Researcher: What surface does this 94-residue minibinder cover on its target, the cyanobacterial phycobilisome degradation protein NblA?

The target sequence is: MDQATKLTLEQEFSLRNFSDKVQEMSREQAQEFLVMQYKHMMIRETMFQNLLKQEWKLDMNFASL

The starting binder is: PKYTKEEALDKLGEFILKRDKKKAAEALNEYLSSYENPIVKAQLAGDVSAVLNFVFKKGASDEQLERIAKKLKEILIEFDEQGYDKEYNEIFNR

A model of the two together, with the target as the first chain:
Amino acid sequence: MDQATKLTLEQEFSLRNFSDKVQEMSREQAQEFLVMQYKHMMIRETMFQNLLKQEWKLDMNFASL
Amino acid sequence: PKYTKEEALDKLGEFILKRDKKKAAEALNEYLSSYENPIVKAQLAGDVSAVLNFVFKKGASDEQLERIAKKLKEILIEFDEQGYDKEYNEIFNR
């Protein structure tokens, strides 16, 4: 029974690259970036959740997939 | 990468209809290759993958897959047109 709790090698490289970029950010840049990502998350959830609702009339939380 | 963004989206749709998840993921990665925001890139790739995993496990009909592929492409186009990857560049390059 394998749970997807480990990052792949590609994901580890991506995480390192992102961490390096975060180290370059000022506090103000980092705060704006976090708010921007929260906005993008809500927009993505809406778009993909609406797709699934239209096809199967499912009351499902897309984030739980 | 030899594909334009439009060609990559066409290939994504083609491989979704063939139920070829690996090739669909490759086409999606090609479409997203110009994105600089690594979070948006990874999240869009993961979102599409999650939808396809669910749809394939659910056993969608060919007609449902056709509609899903069309809507997935529309979502990707809309996200790109909103300029969210460019917002990253504006913050990072300040």

Modeller: It covers a mostly helical stretch from target Phe18 to Leu58, where aromatic and aliphatic side chains lie among polar and charged ones. Binder helices 3, 4 and 5 face it. All structures and binding effects here are computed rather than measured, so they may be mistaken.

Researcher: The starting binder is our working design. Does a candidate with Pro38 to Val in helix 3 and Glu87 to Asp in helix 5 bind more tightly?

Modeller: No, it is predicted to bind about as tightly, so neither mutation is kept. Valine touches target Phe18 as proline does. The shorter aspartate still meets target Met36 but loses the salt bridge to Lys39 and hydrogen bond to His40, suggesting those links matter little here.

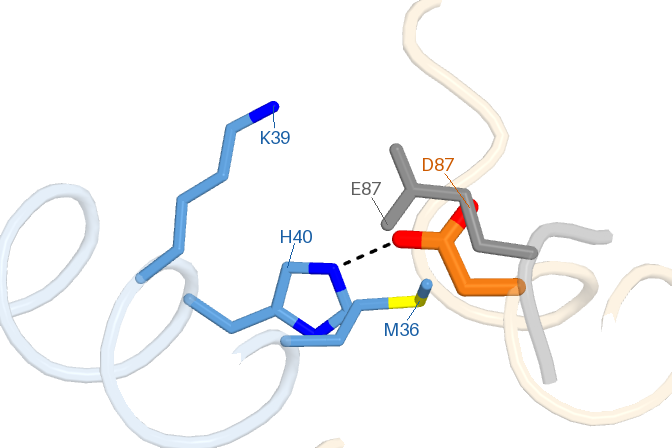
Glu87 to Asp, with the old side chain gray, the new one orange, and target Met36, Lys39 and His40 blue. In every panel, a dashed line is a polar contact in that particular model; the description keeps to bonds found in a majority of the models.

Researcher: Would Ala60 to Leu, in the loop after helix 3, be a gain or a loss?

Modeller: Neither, by prediction. Alanine rests against target Trp56, whereas leucine only grazes Asp59, so the extra bulk seems to find little to cover. Alanine stays.

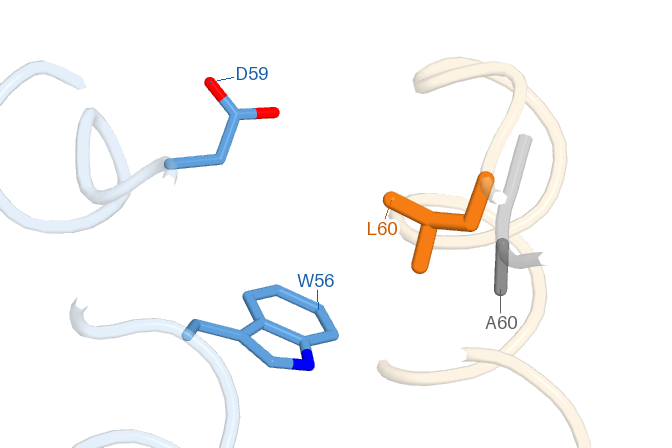
Ala60 to Leu, with target Trp56 and Asp59.

Researcher: Can Ile68 to Arg in helix 4 be regarded as beneficial?

Modeller: No, it is predicted to be detrimental, and isoleucine stays. It lies against target Leu51, Glu55 and Trp56, a largely nonpolar patch that may accommodate a charge poorly. This candidate has no reliable bound structure to check that against.

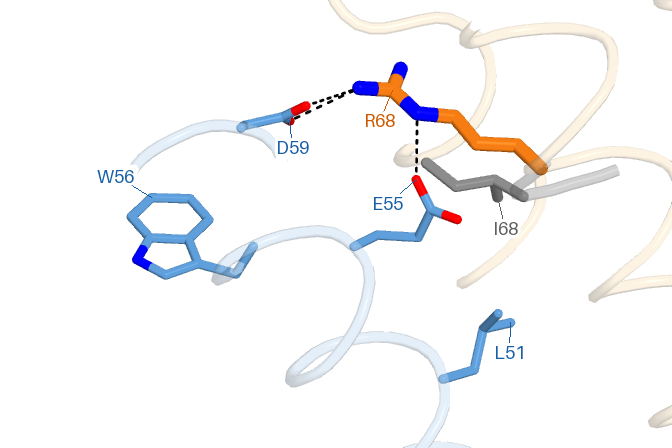
Ile68 to Arg, with target Leu51, Glu55, Trp56 and Asp59.

Researcher: What would you expect from Asp47 to Ile in helix 3 together with Phe92 to Tyr in helix 5?

Modeller: Expect weaker binding, likely, so both are dropped. Binder Asp47 forms a salt bridge with target Arg44 and touches Phe48, while binder Phe92 meets target Lys21. Isoleucine cannot make that bridge, but the candidate's placement is uncertain and either mutation could be responsible.

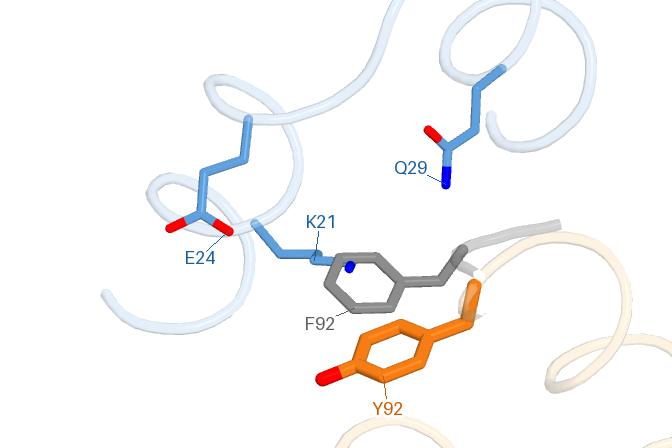
Phe92 to Tyr, with target Lys21, Glu24 and Gln29.

Researcher: Does Tyr88 to Ser in helix 5 make the binder hold more tightly?

Modeller: Yes, more tightly in the prediction, and it enters the working design. Tyrosine leans on target Phe33 and Met36; serine instead hydrogen-bonds to Gln37. Binder Phe92 also reaches target Phe18, though some packing on Trp56 and Gln29 goes. A small polar residue may let helix 5 settle better.

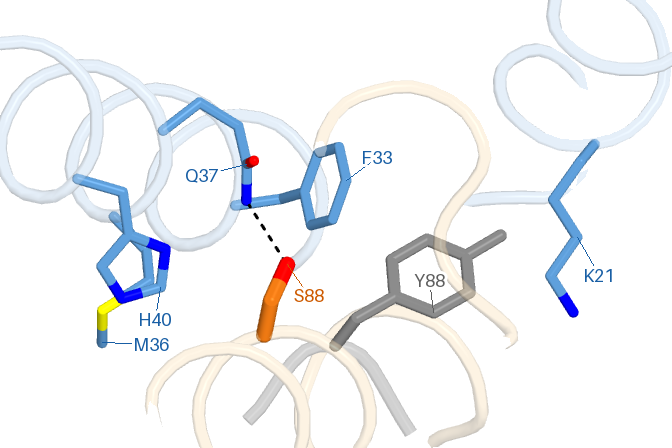
Tyr88 to Ser, with target Phe33, Met36 and Gln37.

Researcher: Would Ile91 to Gln, a turn further along, be a gain or a loss?

Modeller: A predicted loss, so isoleucine remains. Glutamine still touches target Phe33 and Met36 but gives up the Glu32 contact and the backbone hydrogen bond to Gln29. Binder Glu87 also loses its bridge to target Lys39. A polar amide probably suits the phenylalanine and methionine less well.

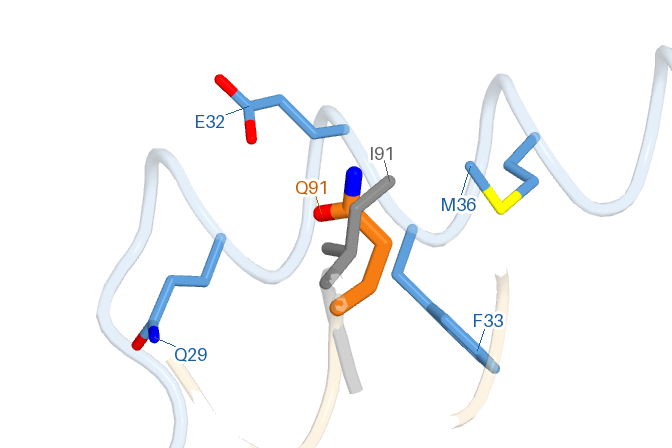
Ile91 to Gln, with target Gln29, Glu32, Phe33 and Met36.

Researcher: Is it beneficial to combine Ile75 to Ala in helix 4 with the reversal Ser88 to Tyr?

Modeller: No, the pair is modelled as detrimental and is set aside. Isoleucine covers target Met47, Phe48 and Leu51, while alanine scarcely reaches Met47. Tyrosine trades the hydrogen bond to target Gln37 for contact with Phe33. Since this undoes an earlier gain, alanine's own share is unclear.

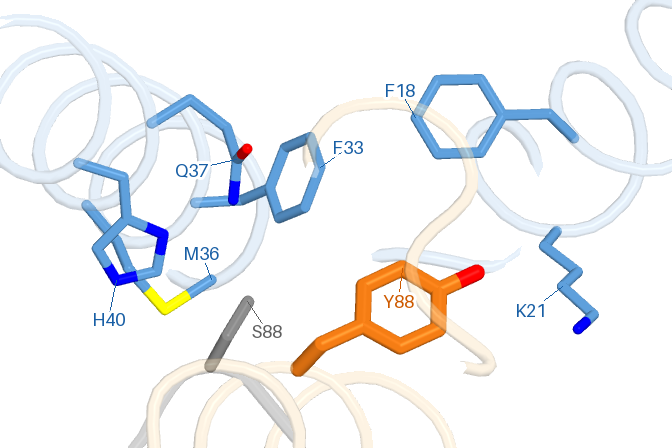
Ser88 to Tyr, with target Phe33, Met36 and Gln37.

Researcher: What should I expect from Gln43 to Tyr in helix 3 plus Ile68 to Tyr?

Modeller: Expect weaker binding, probably; neither is adopted. Binder Tyr43 touches target Met41 and Arg44 but lacks glutamine's hydrogen bond to Arg44. Binder Tyr68 keeps target Glu55 and leaves Trp56, hydrogen-bonding to Asp59. Binder Val51 also loses target Phe48. The new contacts apparently fail to compensate, though the two mutations cannot be judged separately.

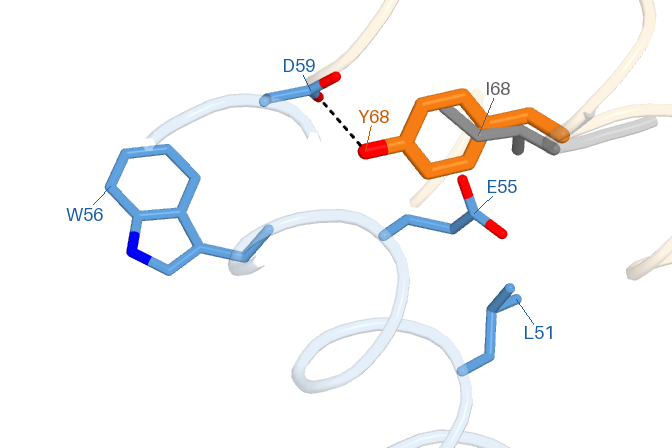
Ile68 to Tyr, with target Leu51, Glu55, Trp56 and Asp59.

Researcher: Does a candidate with Val55 to Ile in helix 3 bind more tightly than the working design?

Modeller: No, about as tightly, as computed. Both side chains rest on target Trp56, and the added carbon finds no new partner. Valine stays.

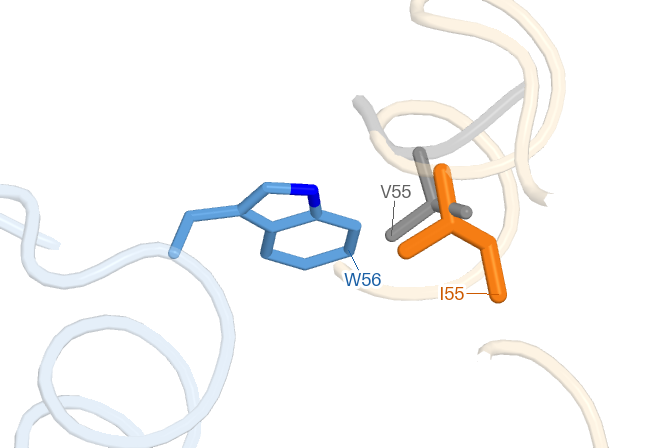
Val55 to Ile, with target Trp56.

Researcher: Would Asp47 to Leu be a gain or a loss?

Modeller: A loss is predicted, so aspartate is retained. Leucine lies against target Arg44 and Phe48, but the salt bridge to Arg44 and a contact with Phe62 disappear. Nonpolar contact seems a poor substitute for pairing with the arginine's charge.

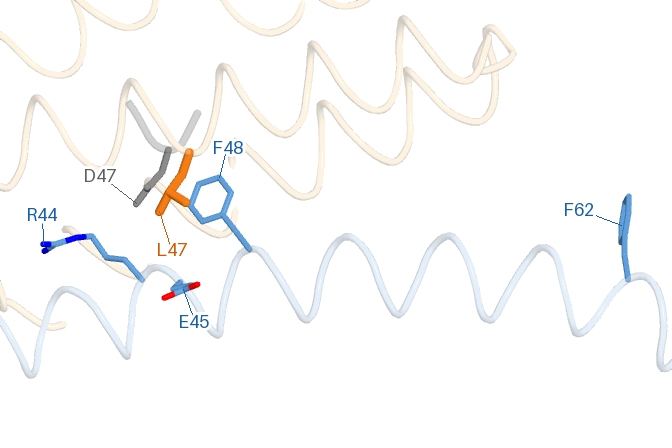
Asp47 to Leu, with target Arg44, Glu45, Phe48 and Phe62.

Researcher: Can Ile68 to Leu be counted as beneficial?

Modeller: No, it is predicted to be inconsequential and is not carried forward. Leucine touches target Leu51 in place of Glu55 and Trp56. Taken with the arginine and tyrosine candidates, this suggests that the site accepts a medium aliphatic residue of either shape.

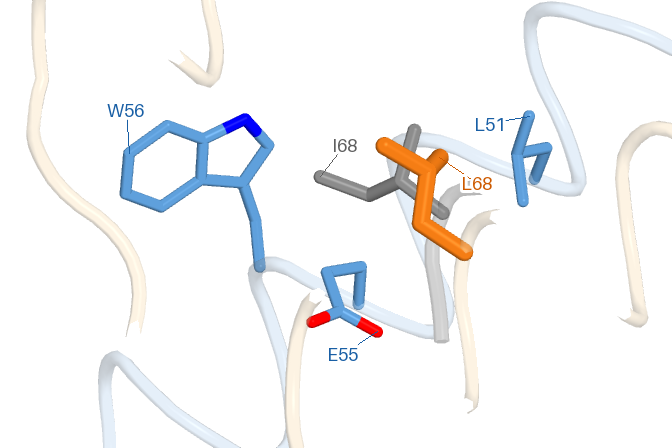
Ile68 to Leu, with target Leu51, Glu55 and Trp56.

Researcher: What would you expect if Phe92 to Ala were applied?

Modeller: Expect weaker binding, likely, so phenylalanine stays. In the working design it nestles among target Phe18, Lys21, Met25 and Phe33. Alanine keeps only Phe33, and its backbone hydrogen bond goes to Gln29 instead of Lys21. Removing the ring probably leaves this hydrophobic cluster uncovered.

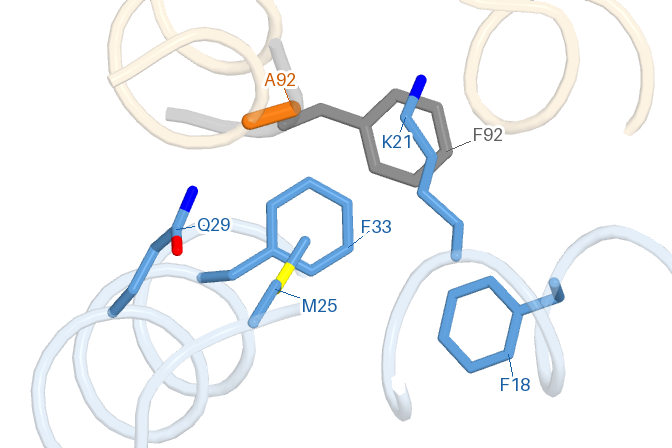
Phe92 to Ala, with target Phe18, Lys21, Met25, Gln29 and Phe33.

Researcher: Does Lys57 to Glu in helix 3 tighten binding?

Modeller: No, predicted binding is about the same. Neither residue makes lasting contact with the target, which probably explains why reversing the charge matters so little. Lysine remains.

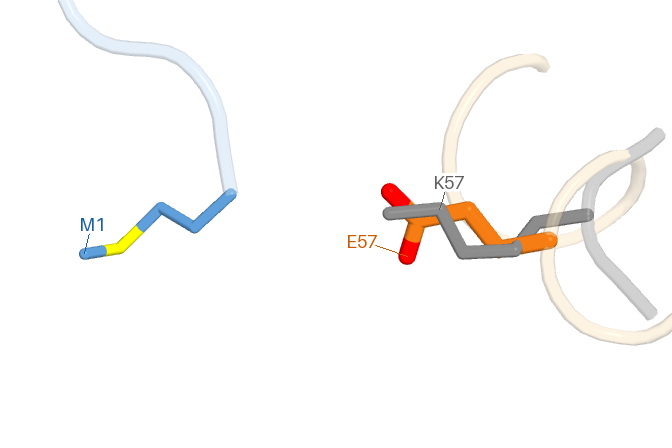
Lys57 to Glu, with target Met1.

Researcher: Would Asp47 to Met come out as a gain or a loss?

Modeller: A large predicted loss, and it is discarded. Methionine touches target Arg44, Glu45, Phe48 and Phe62, but the bridge to Arg44 is gone, as is the one from binder Lys71 to target Glu55. Losing both may be why the cost is so steep despite the added packing.

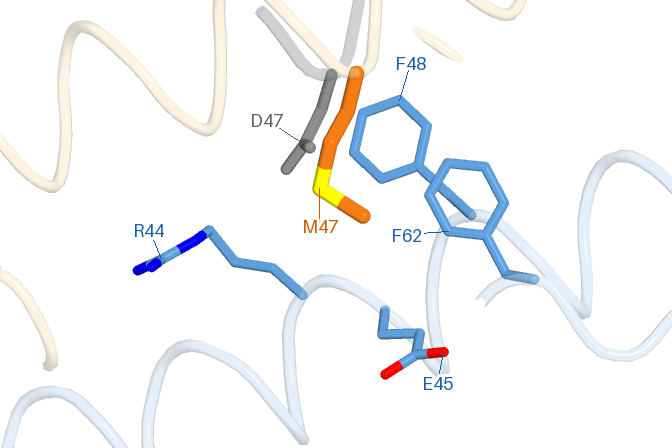
Asp47 to Met, with target Arg44, Glu45, Phe48 and Phe62.

Researcher: Can Ile75 to Trp with Glu87 to Phe be regarded as beneficial?

Modeller: No, the pair is predicted to be strongly detrimental, and neither is kept. Tryptophan may crowd target Met47, Phe48 and Leu51, where isoleucine fits, and phenylalanine cannot reproduce glutamate's polar links to target Lys39 and His40. With no dependable bound arrangement, both explanations are conjecture.

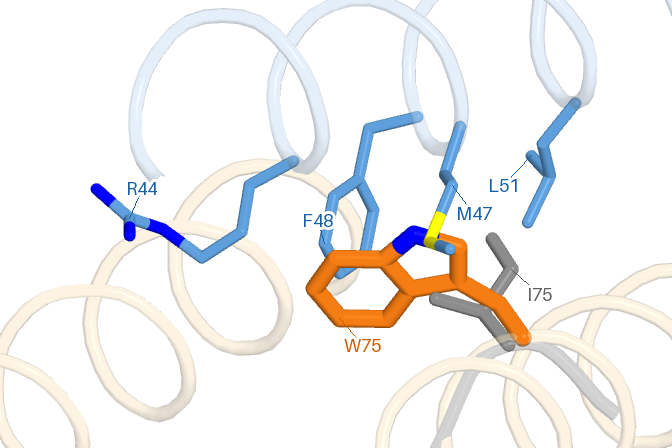
Ile75 to Trp, laid onto the working design's pose, with target Arg44, Met47, Phe48 and Leu51.

Researcher: What do you expect from Ile75 to Arg alone?

Modeller: Expect weaker binding, probably. Arginine still touches target Met47 and Phe48 and hydrogen-bonds to the Met47 backbone, but it loses Leu51. That bond seems not to repay placing a charge on a hydrophobic surface. Isoleucine stays.

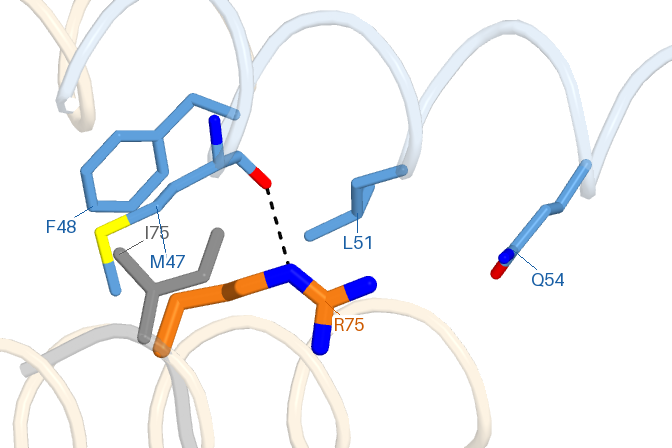
Ile75 to Arg, with target Met47, Phe48, Leu51 and Gln54.

Researcher: Does a candidate with Ile39 to Val and Val51 to Leu, both in helix 3, bind more tightly?

Modeller: Yes, tighter binding is predicted, and both join the working design. Binder Val39 preserves the contacts with target Phe18, Phe33 and Gln37. The new leucine keeps target Phe48 and exchanges Phe62 for target Leu51 and Leu52. Its longer reach is a plausible cause, but no candidate isolates either mutation.

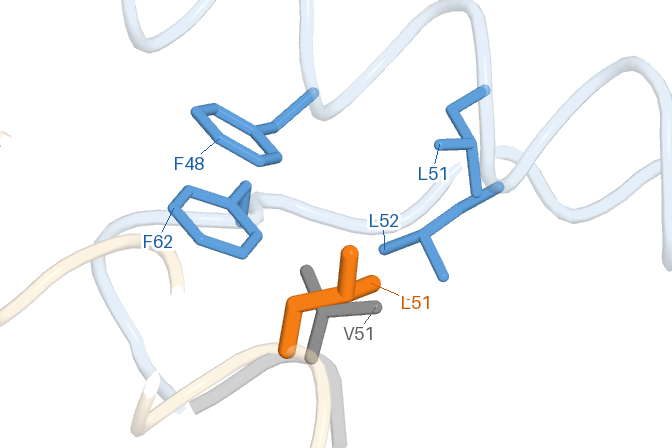
Binder Val51 to Leu, with target Phe48, Leu51, Leu52 and Phe62.

Researcher: Would Tyr84 to Phe in helix 5 be a gain or a loss?

Modeller: A predicted gain, and it is kept. The ring holds target His40 and Ile43 and adds Arg44, while binder Phe79 gains target Met47 and Phe48. Removing the hydroxyl may allow closer packing, outweighing the lost links from binder Glu87 and Ser88 to target Lys39 and His40, respectively.

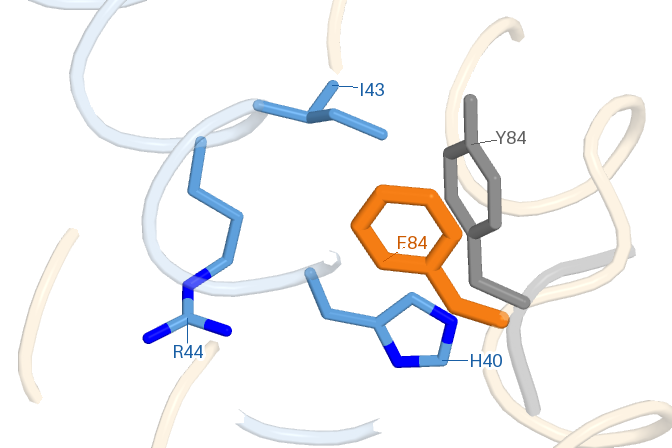
Tyr84 to Phe, with target His40, Ile43 and Arg44.

Researcher: Which design is best overall?

Modeller: The one carrying Ile39 to Val, Val51 to Leu, Tyr84 to Phe and Tyr88 to Ser. It is predicted to bind far better than the start, with a confidently modelled interface.

Its sequence is: PKYTKEEALDKLGEFILKRDKKKAAEALNEYLSSYENPVVKAQLAGDVSALLNFVFKKGASDEQLERIAKKLKEILIEFDEQGFDKESNEIFNR

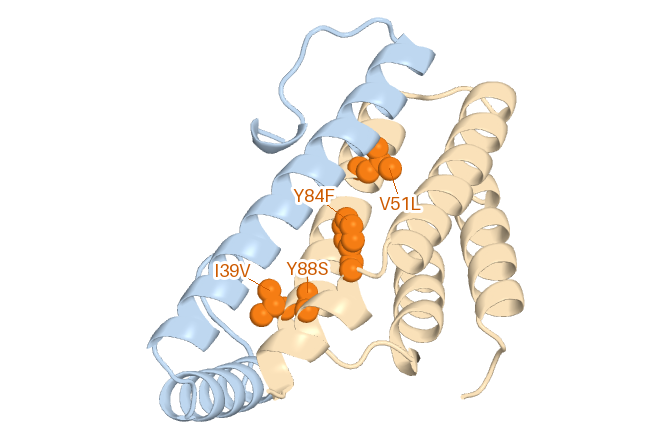
The final complex, target pale blue and binder pale orange, with side chains that differ from the start as orange spheres.

Researcher: So what does this target want from a binder?

Modeller: The predictions favor well-fitted hydrophobic side chains around a charge pair, binder Asp47 with target Arg44. Medium aliphatic residues at binder positions 51, 68 and 75 cover target Met47, Phe48, Leu51, Leu52 and Trp56. Toward the other end, binder Val39, Ile91 and Phe92 cover the cluster around target Phe33. Between these patches, the predictions prefer phenylalanine at binder position 84 and, at 88, a small serine that hydrogen-bonds to target Gln37.

They argue against a nonpolar residue at binder position 47, arginine at 68 or 75, glutamine at 91, and removal of the ring at 92. Extra bulk at 55 or 60, or a charge reversal at 57, brings no predicted benefit.